Scientist: The target is a putative bacterial translation initiation inhibitor. Its site combines loops, a short helix and part of a strand.

Target sequence: MTRQLISSGSAFEEVAGYSRAVAQDPWVFVSGTSGYKNGEISDDVAEQARQALDTIAQALAQGGASLKDVVRVRAFVTEASFFERIAPVLGEAFRGVRPANTTVVTGLVDPKMKVEIEVTALKS

Starting nanobody, numbered sequentially like the target: QVQLVETGGGLVQPGGSLRLSCTASGFTDDNVFMNWVRQAPGKGLEWLSLIHVKSNWTSYADSVKGRFTISRDNAKNTLYLQMNSLQPDDTAVYFCARFPFGAFDEDITSYDHWGQGTQVTVSS

A model of the two together, with the target as the first chain:
Amino acid sequence: MTRQLISSGSAFEEVAGYSRAVAQDPWVFVSGTSGYKNGEISDDVAEQARQALDTIAQALAQGGASLKDVVRVRAFVTEASFFERIAPVLGEAFRGVRPANTTVVTGLVDPKMKVEIEVTALKS
Amino acid sequence: QVQLVETGGGLVQPGGSLRLSCTASGFTDDNVFMNWVRQAPGKGLEWLSLIHVKSNWTSYADSVKGRFTISRDNAKNTLYLQMNSLQPDDTAVYFCARFPFGAFDEDITSYDHWGQGTQVTVSS
Repeated sequence: MTRQLISSGSAFEEVAGYSRAVAQDPWVFVSGTSGYKNGEISDDVAEQARQALDTIAQALAQGGASLKDVVRVRAFVTEASFFERIAPVLGEAFRGVRPANTTVVTGLVDPKMKVEIEVTALKS
Repeated sequence: QVQLVETGGGLVQPGGSLRLSCTASGFTDDNVFMNWVRQAPGKGLEWLSLIHVKSNWTSYADSVKGRFTISRDNAKNTLYLQMNSLQPDDTAVYFCARFPFGAFDEDITSYDHWGQGTQVTVSS
């Protein structure tokens, strides 16, 4: 079996039946990721995006991938004005990579969350 | 400022019961999970149970299902753990802990508020 379930150590993974990421060669699928770290989250949507990408990069590394392998990005923001704030963050993280991207405005599960990001990576 | 205080620990014989309490002060946000977690001597933290304060939805670790019951008194802002059929391997320090709903994807060492813990000893 080549499927690897990557865990964050959250008790909720078993409760809700999900993984931090799923690696199955050549793919790594990373779950939607917020800007939470150590139970805290910035008020700044750009900082939330930076933290989410850092958490995503760590999950990708456990699957043998990096941000340079990302081919699909979905970004979920709670206000349209936040796109301008996160676009430079995504641009820096994916410089030279240019993955397919969808950004939409939607509600998120926690009122402090202003952005959530999910990615799919394809290892070469 | 949220503060959590556990009470109700003690010495109990195998097969016995205890009820732990956790009183929260400064608690203003109901979109949180309240949790019971334990640490046996020389062991890591083990998540036991949670309750979502807003909806009263609950869940349990397999190790305690059917023996432990989490509940909450909203008027007193107090969390309970009813522990039945206690055995020596239930000996541990028991903590209540809180995390915001949006931090559900993190491990328990990242929960944002912890009580001081209460000792439970199961011995003949």

Colleague: All structures and binding outcomes here are computed, with no experiment behind them.

Scientist: Take histidine in place of the binder's Ser59 in CDR2, and threonine in place of Asp107 in CDR3. The originals touch target Val15 and Gly9, respectively. Would this mutant beat the start, our incumbent?

Colleague: Probably not; it is predicted to fall short. No reliable pose emerges to explain why.

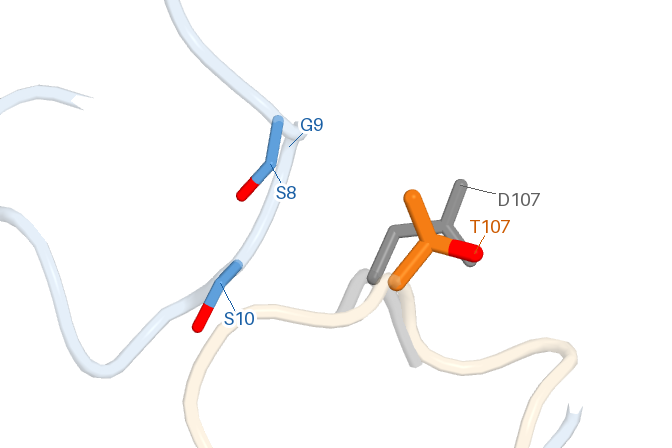
Threonine replacing Asp107 near target Ser8, Gly9 and Ser10, with the old side chain gray, the new orange and target residues blue. Each close-up shows one of several predicted models, with close polar atoms joined by dashes; only those that persist from model to model count as bonds in the text.

Scientist: CDR3's Glu106 lies against target Lys37 and Asn38 and hydrogen-bonds to the backbone of Asn38 and Gly39. Is leucine in its place worth synthesizing?

Colleague: No, predicted binding is far worse. Its placement is uncertain, but leucine's side chain cannot make those hydrogen bonds.

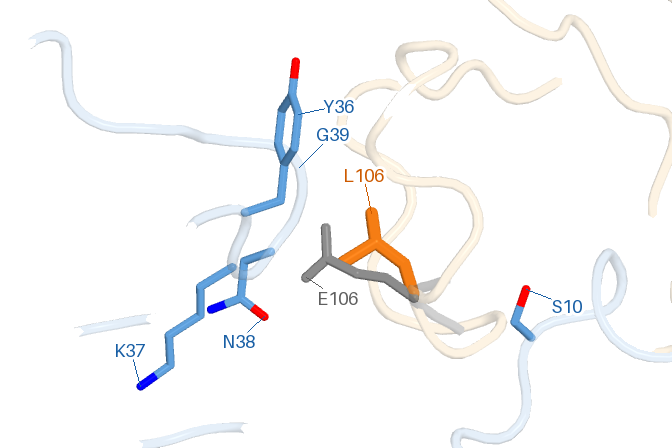
Leucine replacing Glu106 near target Lys37, Asn38 and Gly39.

Scientist: Tighter or looser with glutamine in place of that Glu106?

Colleague: Looser, as modelled, with no dependable pose. Glutamine keeps the length and some hydrogen bonding, perhaps why it costs less than leucine, but lacks the charge.

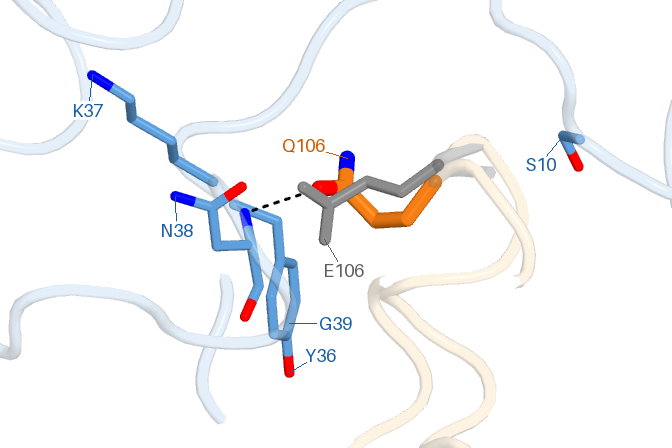
Glutamine replacing Glu106 near target Lys37, Asn38 and Gly39.

Scientist: Binder Asp105 forms a salt bridge with target Arg20 and hydrogen-bonds to Tyr18 and, through its backbone, Ser8. Tryptophan in its place, with isoleucine in place of Glu106, would impair recognition. True?

Colleague: True, severely, by prediction. The pose is unresolved; losing two acidic anchors together may be responsible.

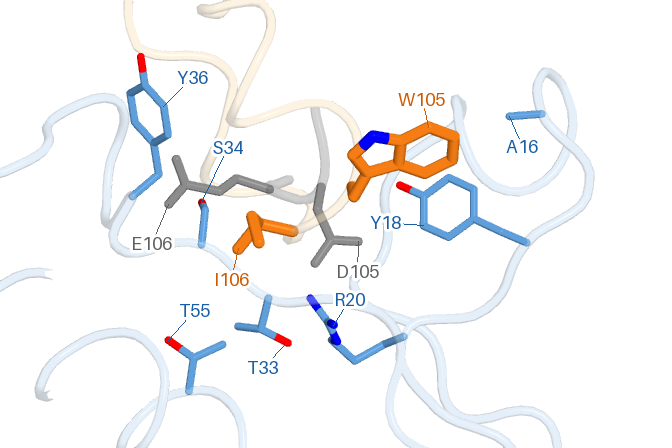
Tryptophan replacing Asp105 and isoleucine replacing Glu106, with target Tyr18, Arg20 and Tyr36.

Scientist: Would serine in place of Asp105, the partner of target Arg20, beat the incumbent?

Colleague: It is expected to fall far short. No trustworthy pose results, but a short, neutral serine presumably cannot replace the salt bridge.

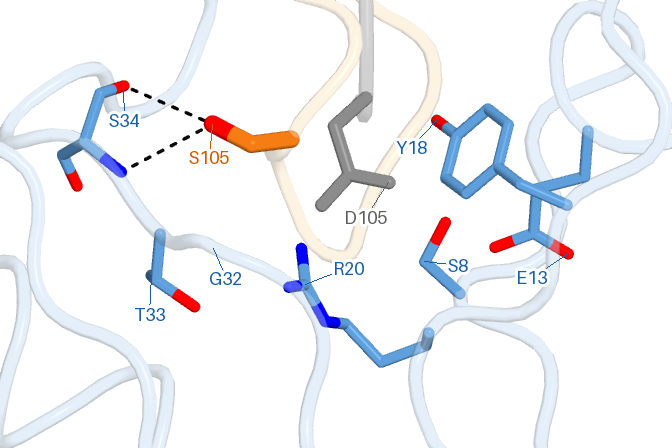
Serine replacing Asp105 near target Ser8, Tyr18 and Arg20.

Scientist: CDR3's Pro100 rests on target Tyr36. Is alanine in its place, with tyrosine in place of Glu106, worth making?

Colleague: No, computed binding is far worse, and the pose is unclear. Losing the glutamate could suffice, so alanine's effect is unknown.

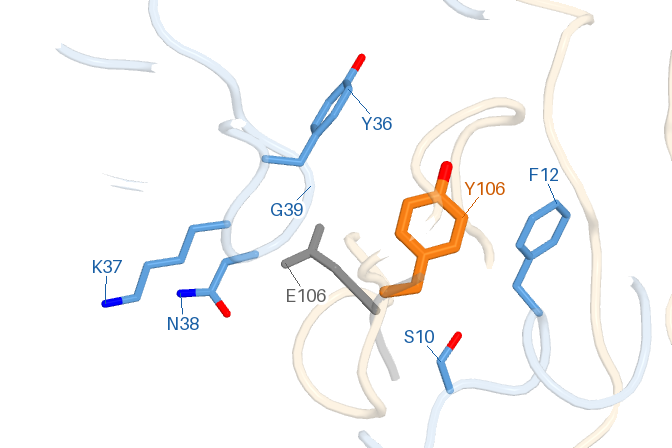
Tyrosine replacing Glu106 near target Tyr36, Asn38 and Gly39.

Scientist: Tighter or looser with aspartate in place of Glu106, against that same target loop?

Colleague: Much looser in the prediction, without a settled pose. The charge remains, but a side chain one carbon shorter probably cannot reach the loop's backbone.

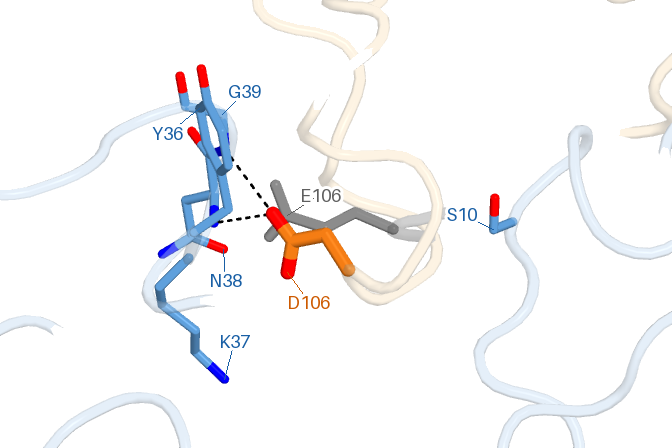
Aspartate replacing Glu106 near target Lys37, Asn38 and Gly39.

Scientist: CDR3's Phe104 nestles against target Phe12 and Tyr18, its backbone hydrogen-bonded to Ser10. Tryptophan in its place would impair recognition. True?

Colleague: Not true; predicted recognition improves, making this the incumbent. Tryptophan keeps those contacts, and its larger ring may fill the aromatic recess better. Binder Asp105 also no longer sits close to the like-charged target Glu13.

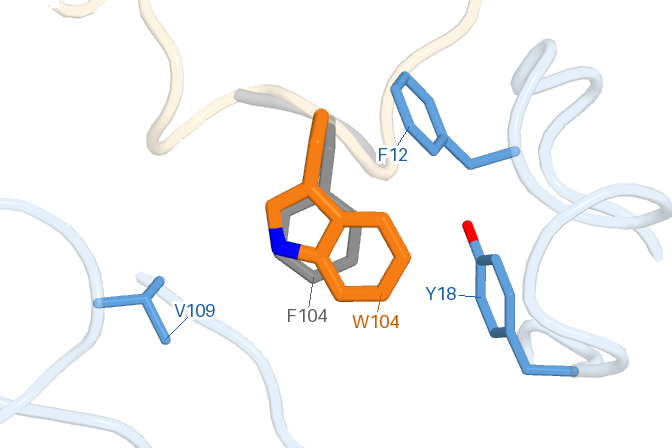
Tryptophan replacing Phe104 near target Phe12, Tyr18 and Val109.

Scientist: Would arginine in place of Trp104, against those same rings, beat the incumbent?

Colleague: No, it is predicted to fall far short. Its position is uncertain, but a flexible, charged side chain probably suits this aromatic patch poorly.

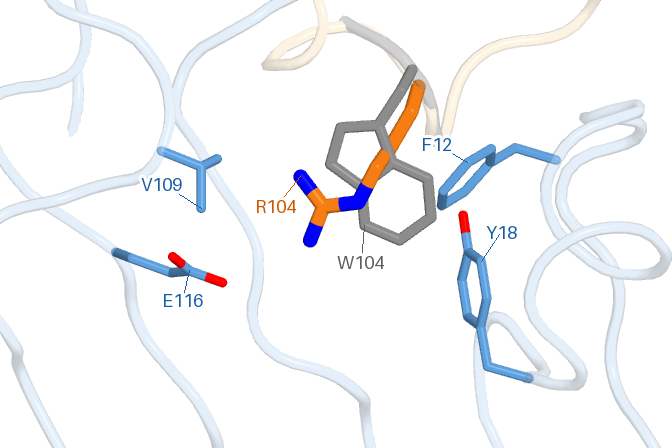
Arginine replacing Trp104 near target Phe12, Tyr18 and Glu116.

Scientist: Consider glutamine in place of CDR3's Phe99, which has no consistent target contact, and proline in place of Asp107, beside target Gly9. Worth synthesizing?

Colleague: Likely yes: computed binding is far better, and both edits join the incumbent. Gln99 grazes target Phe12, and Pro107 still meets target Gly9. New backbone hydrogen bonds link binder Ile108, Asp105 and Asp62 to target Gly9, Tyr18 and Glu14, respectively. Proline may hold the loop in shape, though either edit could contribute.

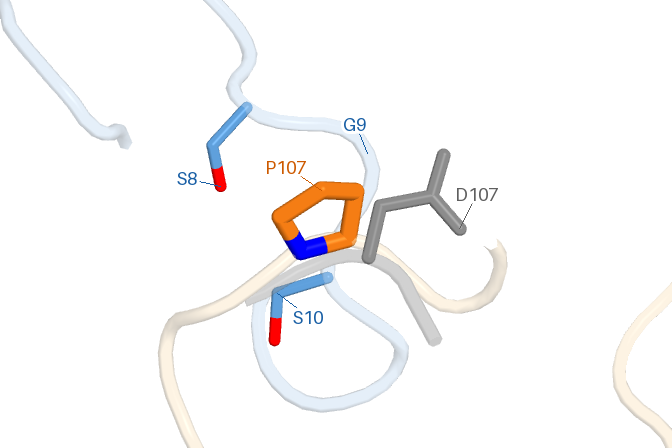
Proline replacing Asp107 near target Ser8, Gly9 and Ser10.

Scientist: CDR2's Leu50 touches target Phe12. Tighter or looser with phenylalanine in its place and tyrosine in place of Pro107, over target Gly9?

Colleague: Much looser, as modelled. Phe50 additionally reaches target Val15, and Tyr107 target Ser8, but those three backbone bonds vanish. The added contacts apparently cannot compensate.

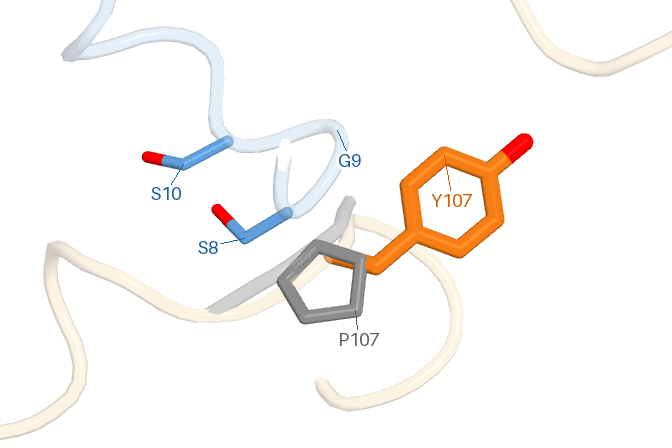
Tyrosine replacing Pro107 near target Ser8, Gly9 and Ser10.

Scientist: Binder Pro100 now contacts target Tyr36 and Gly39, while Phe101 leans on target Val109. Aspartate in place of Pro100 and valine in place of Phe101 would impair recognition. True?

Colleague: Not true; it is predicted to improve, and this mutant becomes the incumbent. Asp100 hydrogen-bonds to target Tyr36 and forms a salt bridge with target Lys112, despite the target's nearby Asp110. Val101 only brushes target Val109 and Asp110. The polar bonds may outweigh the lost packing, but neither edit is isolated.

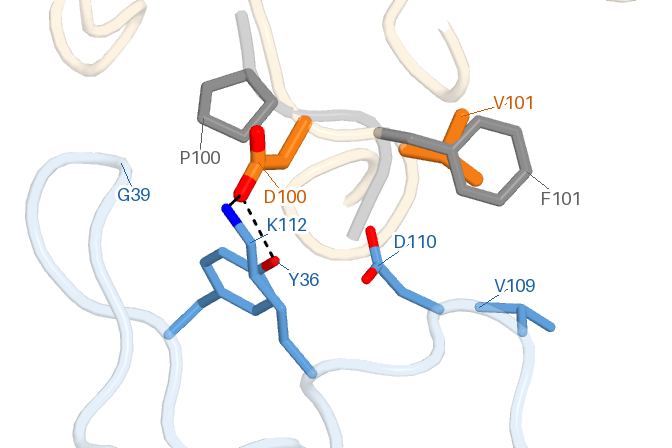
Aspartate replacing Pro100 and valine replacing Phe101, with target Tyr36, Val109 and Lys112.

Scientist: CDR3's Ile108 pairs backbones with target Gly9, and binder Ser110 touches target Asn38. Would tyrosine in place of each beat the incumbent?

Colleague: It is expected to fall far short. Both contacts persist, so they don't explain the loss.

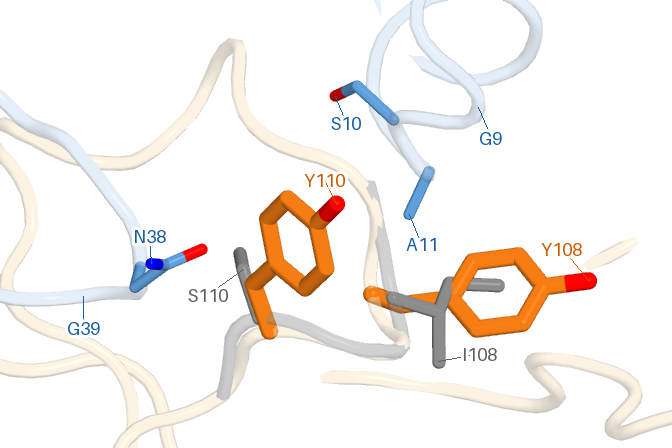
Tyrosines replacing binder Ile108 and Ser110, with target Gly9 and Asn38.

Scientist: Binder Val101 skims target Val109 and Asp110, and CDR3's Asp112 skims target Gly39. Is lysine in place of Val101, with leucine in place of Asp112, worth making?

Colleague: Probably not; predicted binding looks unchanged, so the incumbent stays. Lys101 remains marginal, while Leu112 settles against target Gly39 and Glu40. Both positions seem peripheral.

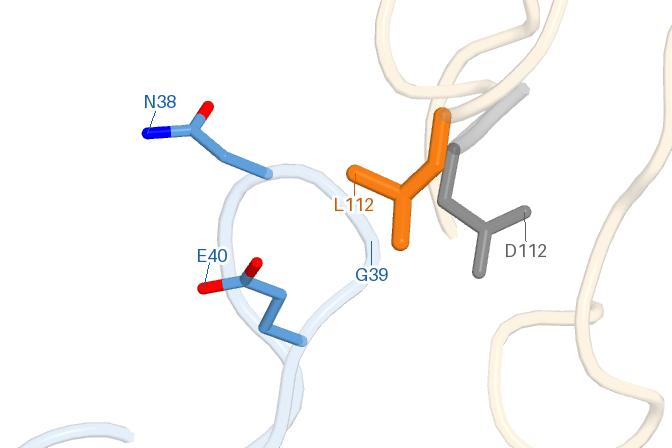
Leucine replacing binder Asp112 near target Gly39 and Glu40.

Scientist: Tighter or looser with tryptophan in place of Asp105, still paired with target Arg20, and serine in place of Asp112, by target Gly39?

Colleague: Looser, by prediction. Trp105 spreads across target Tyr18, Arg20, Tyr36 and Thr55 and hydrogen-bonds to Ser34, while binder Ser112 hardly engages. The extra packing probably fails to repay the lost salt bridge.

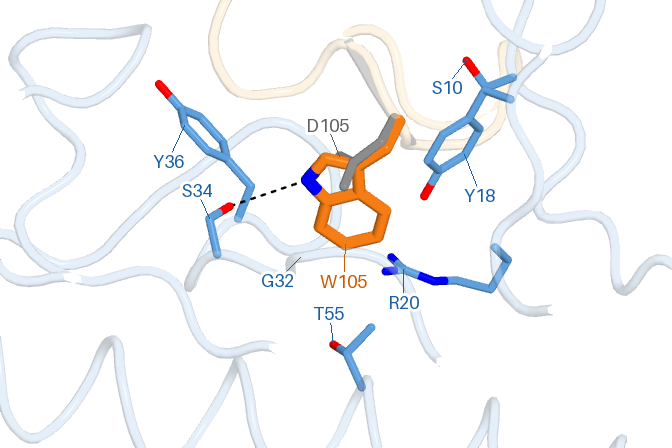
Tryptophan replacing Asp105 near target Tyr18, Arg20 and Ser34.

Scientist: CDR3's Ala103 sits against target Tyr36. Phenylalanine in its place, with glycine in place of Ser110 beside target Asn38, would impair recognition. True?

Colleague: True; the computed loss is large, with no credible pose. The ring may crowd the target, or glycine may slacken the loop.

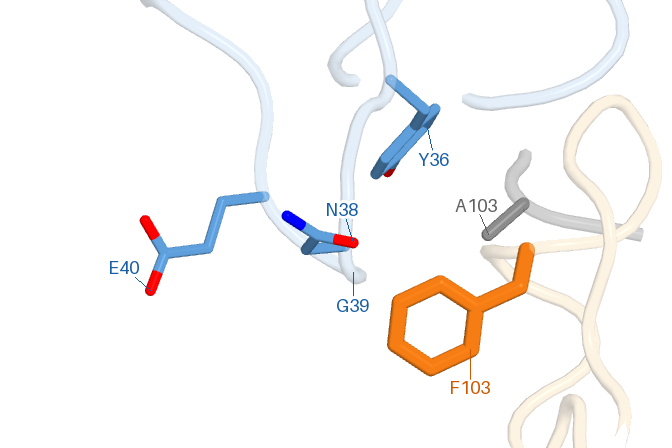
Phenylalanine replacing Ala103 near target Tyr36 and Gly39.

Scientist: Which design ranks best overall?

Colleague: The one carrying Gln99, Asp100, Val101, Trp104 and Pro107, predicted to bind far better than the start, with a confidently modelled interface.

Its sequence: QVQLVETGGGLVQPGGSLRLSCTASGFTDDNVFMNWVRQAPGKGLEWLSLIHVKSNWTSYADSVKGRFTISRDNAKNTLYLQMNSLQPDDTAVYFCARQDVGAWDEPITSYDHWGQGTQVTVSS

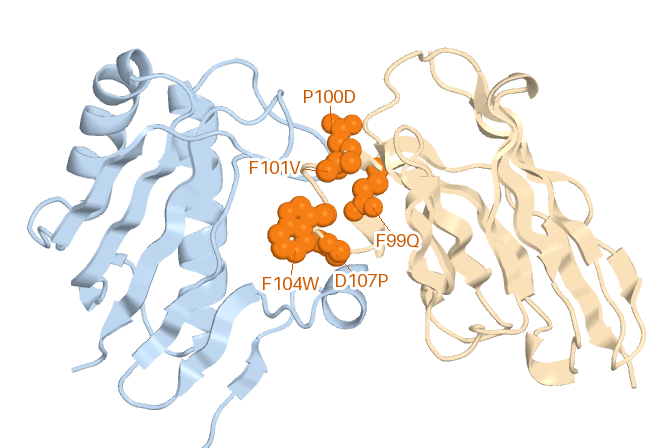
The final complex, target pale blue and binder pale orange, with side chains that differ from the start as orange spheres.

Scientist: What does this target want from a binder?

Colleague: The predictions favor an interface led by CDR3, with three acidic anchors: Asp105 for target Arg20, Glu106 for the backbone of target Asn38 and Gly39, and Asp100, seen only alongside a change at 101, for target Tyr36 and Lys112. They favor a large aromatic at binder position 104, against target Phe12 and Tyr18, and proline at 107, accompanied by Gln99. Outside that loop, binder Phe33, Trp47, Leu50 and Trp57 cover the target helix around Phe12.

They argue against shortening or neutralizing the binder's Glu106, removing Asp105's charge, or putting arginine at 104. Paired edits that add rings at 103, at 50 and 107, or at 108 and 110 also fare poorly, even where contacts are gained.